Client: The target is an FkbM methyltransferase domain-containing protein from Micromonosporaceae. Its site is largely helical, with strands and loops alongside.

The target sequence: MERMRLPNGYDVMQLNAGETSLMYRNIVTGRAYLQHGVTLTPGGTVFDVGANVGVASLFFHWEAASRVFAFEPAPRCYQALAANFAEHRIRGAAYPFALSDRPGRAVLTNYPQITAMTSFHADRGYDEQLTRAFLANSGFDTDDIEEMVADRHDSETLTCELRTFSEVADELDGEPIDLLKINVEKAEVEVLRGIAERHWPTIRQVVVQLHDIGGRLHELRQELTERGYRVGVAQDPLLTGTDIFELFAVRPTGGAR

The starting nanobody: EVQLVESGGGVVQPGGSLRLSCAASGFTFDYVLEYWYRQAAGIERELIARIDDYGVTEYVDSVKGRFTISRDNSENTMYLQMNSLRAEDTGLYYCAKHIPAGGILVFPIWGQGTLVTVSS

Modelled complex:
Amino acid sequence: MERMRLPNGYDVMQLNAGETSLMYRNIVTGRAYLQHGVTLTPGGTVFDVGANVGVASLFFHWEAASRVFAFEPAPRCYQALAANFAEHRIRGAAYPFALSDRPGRAVLTNYPQITAMTSFHADRGYDEQLTRAFLANSGFDTDDIEEMVADRHDSETLTCELRTFSEVADELDGEPIDLLKINVEKAEVEVLRGIAERHWPTIRQVVVQLHDIGGRLHELRQELTERGYRVGVAQDPLLTGTDIFELFAVRPTGGAR
Amino acid sequence: EVQLVESGGGVVQPGGSLRLSCAASGFTFDYVLEYWYRQAAGIERELIARIDDYGVTEYVDSVKGRFTISRDNSENTMYLQMNSLRAEDTGLYYCAKHIPAGGILVFPIWGQGTLVTVSS
């Protein structure tokens, strides 16, 4: 991992300067997680699920002095994440395990050249098609896309620990959760399934990057609405024509009792 | 085909200056990170300077104070101003740029290189 200076004058430990620069642009400058009525309560507790090297955790720390609990199962990303927590004195903790619907262990497919696509549900053909769609939406023609995609999806497997949201939340003695941010590749439903019914009322806001596999978007939107959230849905213009959407769920202030 | 084209290399005496340019052929892309590498004969390629889309720069210690990376946003062109050149700066200089591709995905594009020779 390597130190990198960010535009706001702070340093970050990171693995890929380009990915980190793009994360800064989207998360810090573009405020990607604070859309569709999502706000941060000063000092509130935030779960950063799929934290990567921690650009989102840093943003929550800088923006609202949040108490951040971050989860990243990929060992190299976690090493950078933990270093960033320590250097910036982020309140909370960073964990080297994934959140899922059950405790246990699972195999994670890691794409070393595209850390953003690391997944428990890897499908090389599907993942390559997503990459092609991203590049096409960016304006590249087919011949250039095929050259750019070639050999980018070499993968390796890792074994990692699983825990549930509710196991971690119980360790926090039922503390209210200001924001649950979920950005994991295709495992987002498992994270949500790990939330026990007793914990749902404690979660004020949820932001999810969702792969709409098998109609998941409609079902999740309906479920969150039934739980009392107002739900907004957006899609990154560069993801047009893909199954990837952002879902923003907010409880009305003062209604969570 | 998308290619980066470096220019401005050449032969220069020690203490001299050169300005390298890096431009994309054909049309303009959005970039999040741009950088220069160099490769001397028999040595692995070395990152020497980078600049992000906010103008934040980083340099390897051996070139700090002598080289300046910059970007002209109106021309979508990156430059490397090289001053106080030394014999050990001789090598093939490559530019690279990272293209955003949706979400947090980036893809590098490389140039072919331009030769810099520092000799008396």
């Amino acid at each position: 991992m390597e130190r990198m200076r960010l535009p706001n004058g702070y340093d970050v430990m990171q693995l890929n300067a380009g990915e980190t620069s793009l994360m800064y642009r989207n998360i810090v400058t573009g405020r990607a997680y604070l859309q569709h009525g999502v706000t941060l309560t000063p000092g509130g507790t935030v779960f950063d699920v799929g934290a990567n090297v921690g650009v989102a955790s840093l943003f929550f720390h800088w923006e609202a002095a949040s108490r951040v609990f971050a989860f990243e199962p990929a060992p190299r990303c976690y090493q950078a994440l933990a270093a960033n927590f320590a250097e910036h004195r982020i309140r909370g903790a960073a964990y080297p395990f994934a959140l899922s619907d059950r405790p246990g262990r699972a195999v994670l497919t890691n794409y070393p050249q595209i850390t953003a696509m690391t997944s428990f549900h890897a499908d090389r053909g599907y993942d390559e098609q997503l990459t092609r769609a991203f590049l096409a939406n960016s304006g590249f023609d087919t011949d250039d896309i095929e050259e750019m995609v070639a050999d980018r999806h070499d993968s390796e497997t890792l074994t990692c620990e699983l825990r549930t949201f509710s196991e971690v939340a119980d360790e926090l003695d039922g503390e209210p959760i200001d924001l649950l941010k979920i950005n994991v590749e295709k495992a987002e439903v498992e994270v949500l399934r790990g939330i026990a019914e007793r914990h749902w009322p404690t979660i004020r806001q949820v932001v999810v990057q969702l792969h709409d596999i098998g109609g998941r978007l409609h079902e999740l939107r309906q479920e969150l609405t039934e739980r009392g959230y107002r739900v907004g849905v957006a899609q990154d213009p560069l993801l047009t024509g893909t199954d990837i959407f952002e879902l923003f769920a907010v409880r009305p202030t003062g209604g969570a009792r | 085909e998308v290619q980066l084209v470096e220019s401005g290399g050449g032969v220069v005496q020690p203490g001299g200056s050169l300005r390298l340019s890096c431009a994309a052929s054909g049309f303009t892309f959005d970039y999040v990170l741009e950088y220069w590498y160099r490769q001397a004969a028999g040595i692995e390629r070395e990152l020497i300077a980078r600049i992000d889309d906010y103008g934040v720069t980083e340099y390897v210690d051996s070139v700090k104070g002598r080289f300046t990376i910059s970007r002209d946003n109106s021309e979508n062109t990156m430059y490397l101003q090289m001053n106080s050149l030394r014999a050990e700066d001789t090598g093939l200089y490559y530019c690279a740029k990272h293209i955003p591709a949706g979400g947090i995905l980036v893809f590098p594009i490389w140039g072919q290189g331009t030769l810099v020779t520092v000799s008396s």

How should I read the comparisons?

Consultant: Every structure and binding verdict here comes from computation, not experiment. Each design is compared with its parent, the best design so far. Numbering runs sequentially along each chain and follows no antibody scheme.

Client: What happens with alanine 101 to isoleucine, in the binder's CDR3?

Consultant: Predicted binding is essentially unchanged, so the parent stays. Either side chain rests against target Phe134, so the extra bulk finds no new partner, and binder Pro100 loses its backbone hydrogen bond to target Ser138.

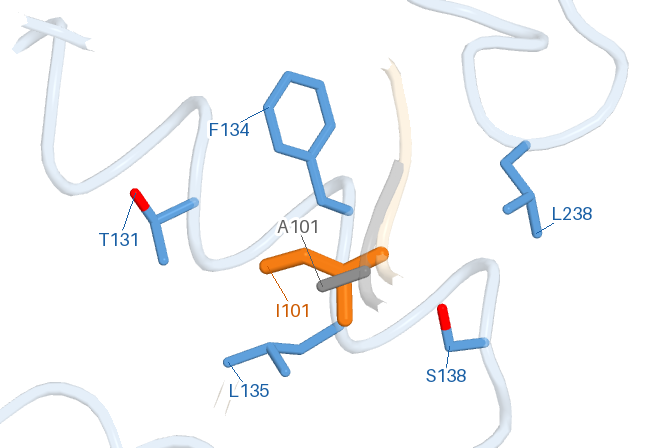
Alanine 101 to isoleucine near target Phe134 and Ser138, with the old side chain gray, the new one orange and target residues blue. The close-ups each come from a single predicted structure, whose polar contacts are dashed; the description keeps to bonds found in a majority of the models.

Client: And tyrosine 31 to leucine, in CDR1?

Consultant: Computed binding drops sharply. Tyr31 makes a backbone hydrogen bond to target Arg25, whereas the leucine design cannot be placed reliably. Leucine has the same backbone, so that contact does not explain the loss.

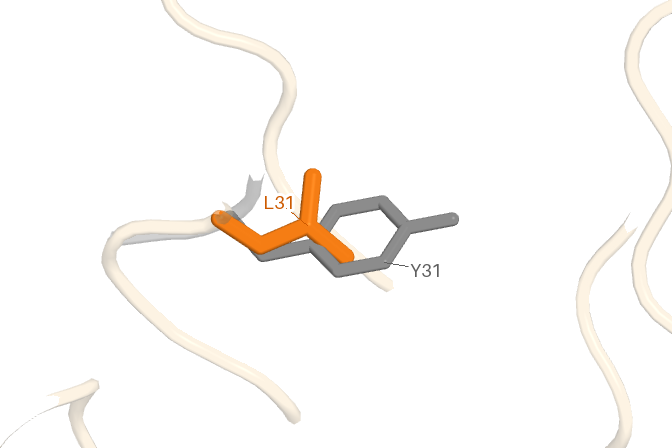
Tyrosine 31 to leucine, with no target residue close enough to draw.

Client: How about phenylalanine 107 to aspartate, in CDR3?

Consultant: It scores far below the parent. The ring lies against target Thr131, Leu135 and Arg152, and with aspartate no convincing binding arrangement emerges. A short, charged group probably suits this partly greasy patch poorly, despite the arginine.

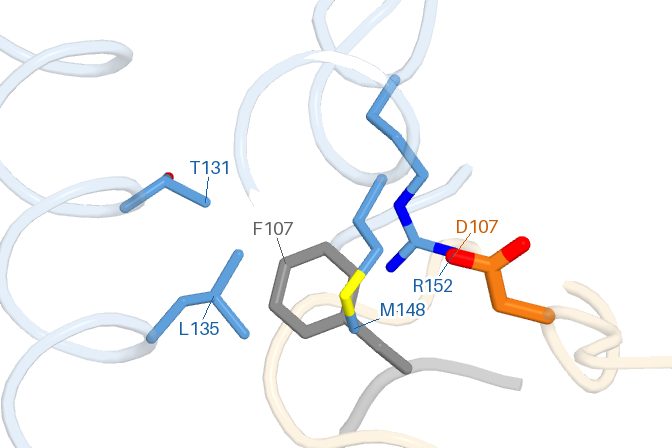
Phenylalanine 107 to aspartate, laid onto the parent's pose beside target Thr131, Leu135, Met148 and Arg152.

Client: What does isoleucine 104 to phenylalanine do in that loop?

Consultant: Predicted binding is improved, and this becomes the parent. Isoleucine touches target Met23 and Ala116. Phenylalanine keeps Met23 and trades Ala116 for Asn26 and Ile27, suggesting that the broad ring covers this helix better.

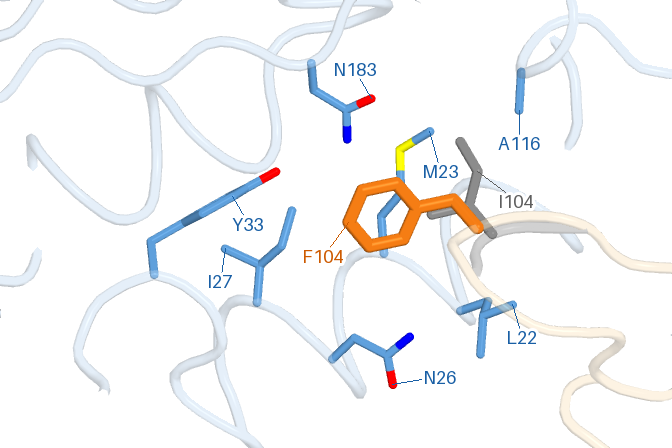
Isoleucine 104 to phenylalanine among target Met23, Asn26, Ile27 and Ala116.

Client: What about tyrosine 31 to histidine?

Consultant: The calculation strongly disfavors it. The parent's backbone bond to target Arg25 gives way to an uncertain placement of the whole binder. Perhaps the smaller, more polar ring cannot support CDR1's shape as tyrosine does.

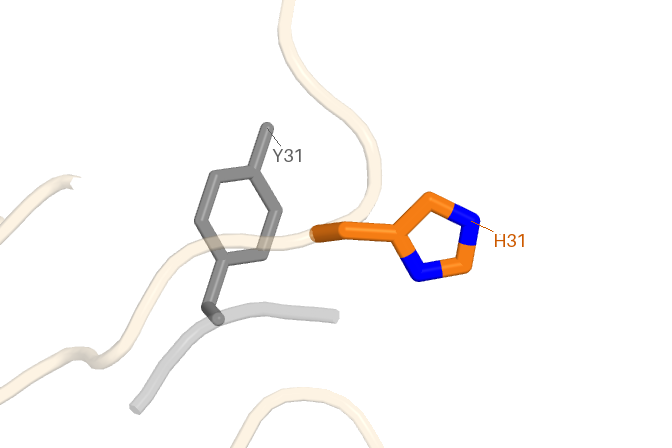
Tyrosine 31 to histidine, with no target residue within drawing range.

Client: And next door, valine 32 to isoleucine?

Consultant: It scores about level with the parent, so valine stays. Both touch target Ser21 and Leu22, and isoleucine also reaches Arg25. That added contact brings no clear predicted benefit.

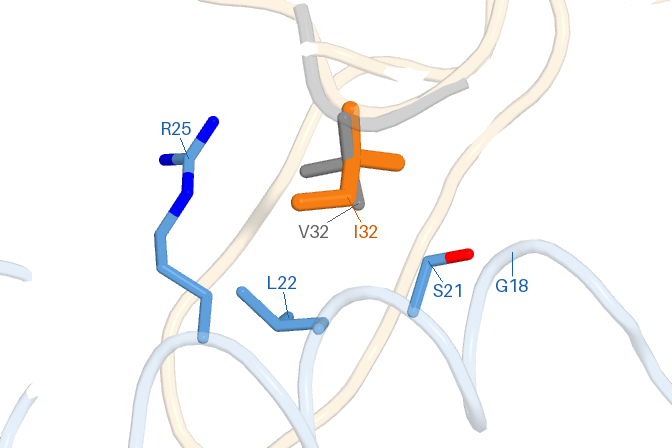
Valine 32 to isoleucine beside target Ser21, Leu22 and Arg25.

Client: In CDR3, how does leucine 105 to isoleucine fare?

Consultant: Computed binding goes up, and the swap carries forward. Both isomers meet target Ile114, Ala116, Met117 and Phe134, so the contacts alone do not explain the gain. Branching nearer the backbone may steady the loop or fit this hydrophobic surface better.

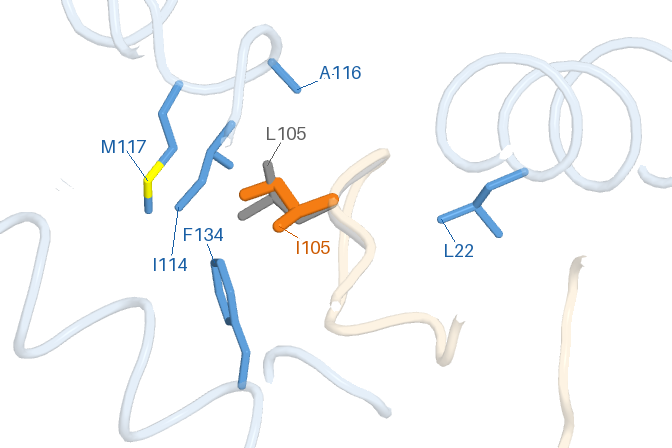
Leucine 105 to isoleucine with target Ile114, Ala116, Met117 and Phe134.

Client: Suppose a design pairs glycine 103 to proline with phenylalanine 107 to leucine, both in CDR3?

Consultant: It is expected to be a stronger binder and becomes the parent. Proline retains glycine's backbone hydrogen bond to target Asn26 and adds contact with Leu239. Leucine keeps target Met148 and Arg152, leaves Thr131 and Leu135, and picks up Val149. Elsewhere, binder Phe27 settles against target Gly139 and Phe140, though binder Pro100 loses its bond to target Ser138.

Proline may stiffen the loop while leucine preserves a greasy contact, but neither swap can be credited separately.

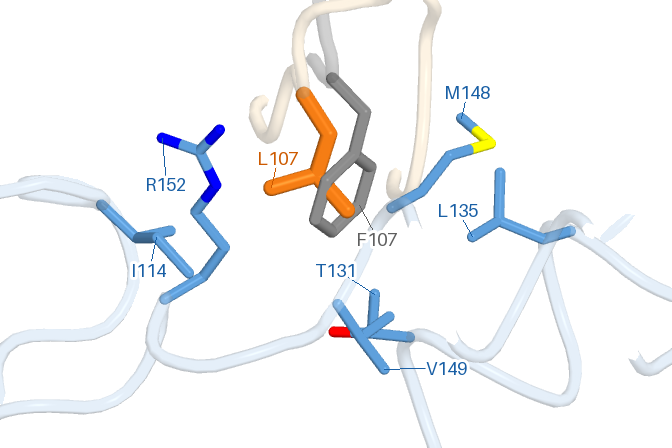
Phenylalanine 107 to leucine near target Leu135, Met148, Val149 and Arg152.

Client: What about aspartate 52 to tryptophan in CDR2, together with valine 106 to leucine in CDR3?

Consultant: Predicted binding is greatly reduced. Asp52 only grazes target Pro7, while tryptophan reaches Met4, Ala17 and Ser21. Leucine keeps valine's target partners, Gly18, Glu19 and Leu22. However, binder Val32, Arg50 and Tyr54 lose contact with target Gly18, Ala17 and Tyr24, respectively. Added bulk may displace these neighbors, and either swap could be responsible.

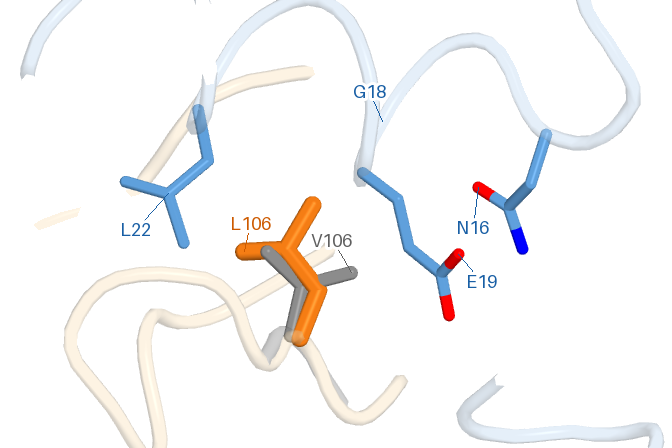
Valine 106 to leucine beside target Gly18, Glu19 and Leu22.

Client: How does tyrosine 31 to phenylalanine compare?

Consultant: Computed binding holds roughly steady, and tyrosine is retained. The backbone bond to target Arg25 survives, and the hydroxyl appears dispensable. Taken with leucine and histidine, this suggests that a six-membered aromatic ring matters here, possibly for the binder's own structure.

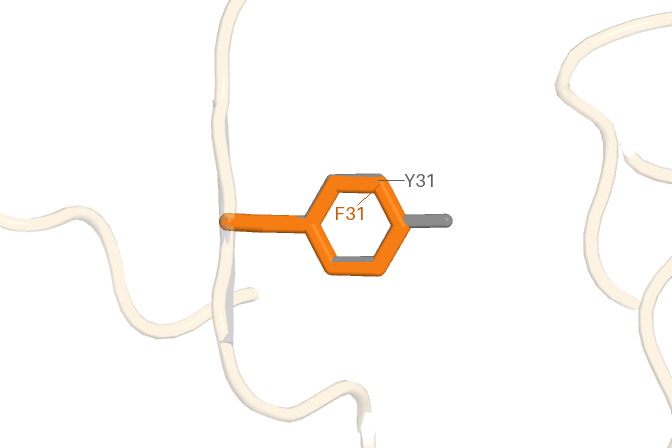
Tyrosine 31 to phenylalanine, with no target residue near enough to show.

Client: And glycine 102 to tryptophan, in CDR3?

Consultant: That design is expected to be a much weaker binder. Glycine just brushes target Leu22 and Phe134. Tryptophan meets Leu130, Phe134, Gln209, Leu239 and Ile244, and adds a backbone hydrogen bond to Thr131. Meanwhile, binder Val32 loses target Gly18 and Ser21, and binder Val2 stops resting against target Asp144. Accommodating the ring may strain the loop or shift the binder, outweighing the new contacts.

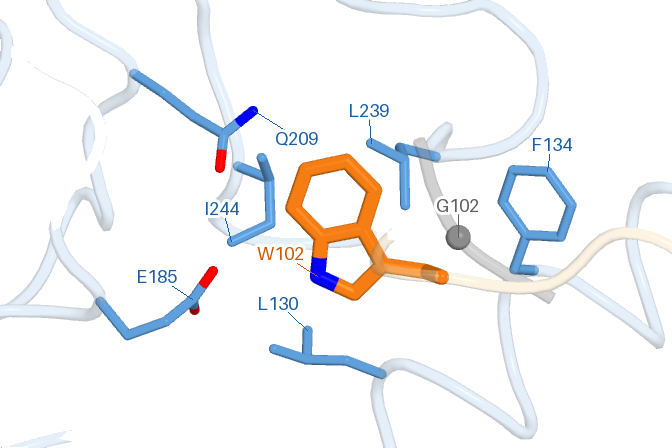
Glycine 102 to tryptophan among target Leu130, Phe134, Gln209, Leu239 and Ile244.

Client: What comes of proline 103 to arginine?

Consultant: Predicted binding is about the same, so proline stays. Arginine keeps the backbone bond to target Asn26 and exchanges the Leu239 contact for a hydrogen bond to Gln209 and a salt bridge with Glu246. The cost of ordering and dehydrating a long, charged side chain may cancel those gains.

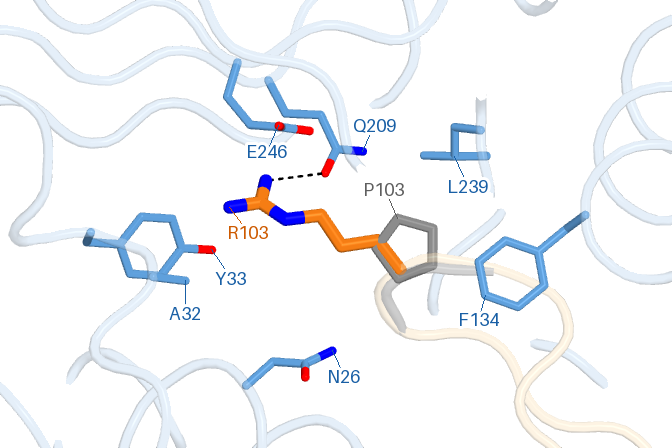
Proline 103 to arginine near target Asn26, Gln209, Leu239 and Glu246.

Client: And leucine 107 to isoleucine?

Consultant: The calculation has no clear preference, and leucine remains. Isoleucine holds target Met148 and Val149 but lets go of Arg152, suggesting that the hydrophobic partners matter more here.

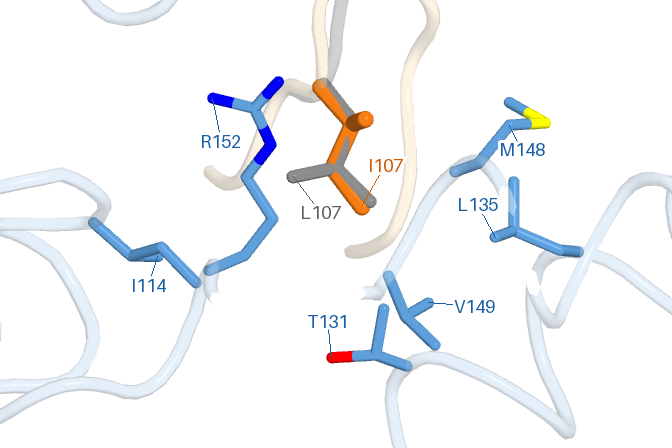
Leucine 107 to isoleucine beside target Met148, Val149 and Arg152.

Client: What if alanine 101 to leucine accompanies proline 103 to arginine?

Consultant: The pair scores below the parent. Leucine adds target Phe134 to alanine's contact with Leu135. Arginine keeps the bond to target Asn26, leaves Leu239, touches Asp236 and again pairs with Glu246. Binder Ile99 and Leu107 lose target Met148 and Val149, respectively. Since arginine alone is neutral, the leucine, or its combination with arginine, probably causes the decline.

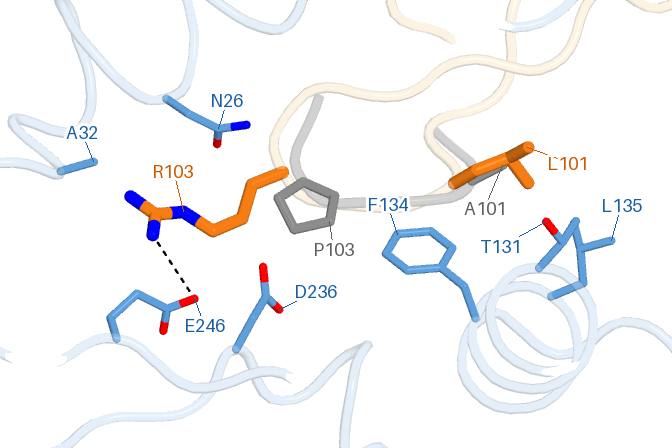
Alanine 101 to leucine and proline 103 to arginine with target Asn26, Phe134, Leu135, Asp236 and Glu246.

Client: Which design is best overall?

Consultant: The one combining glycine 103 to proline, isoleucine 104 to phenylalanine, leucine 105 to isoleucine and phenylalanine 107 to leucine. Its predicted binding is far better than the starting nanobody's, and its interface is modelled with confidence.

Its sequence: EVQLVESGGGVVQPGGSLRLSCAASGFTFDYVLEYWYRQAAGIERELIARIDDYGVTEYVDSVKGRFTISRDNSENTMYLQMNSLRAEDTGLYYCAKHIPAGPFIVLPIWGQGTLVTVSS

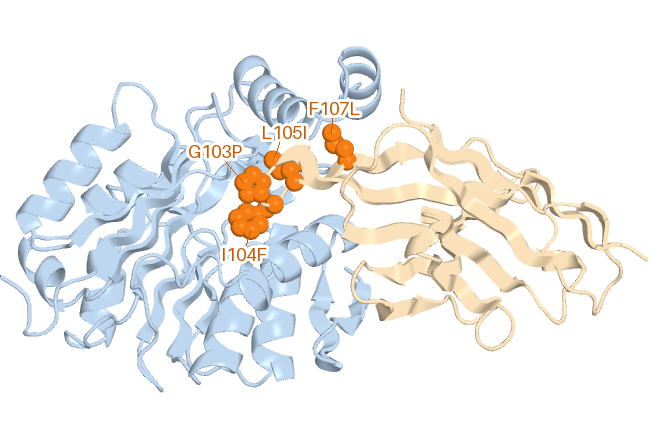
The whole final complex, with the target pale blue, the binder pale orange and side chains that differ from the start as orange spheres.

Client: So what does this target want from a binder?

Consultant: The predictions favor a hydrophobic, closely fitted CDR3. That means an aromatic ring at 104 against target Met23 and Ile27, isoleucine at 105 by target Ile114, and leucine or isoleucine at 107 on target Met148 and Val149. Position 103 accepts proline or arginine, each keeping the backbone bond to target Asn26.

Around that core, binder Phe27 and Phe29 cover target Phe140, binder Asp30 and Asp53 form salt bridges with target Arg25, and binder Arg50 pairs with target Glu2, though no swap tests these. Binder position 31 favors tyrosine or phenylalanine.

The predictions argue against leucine or histidine at 31, aspartate at 107 and tryptophan at 102. They also disfavor tryptophan 52 combined with leucine 106, and show no benefit from enlarging binder Ala101.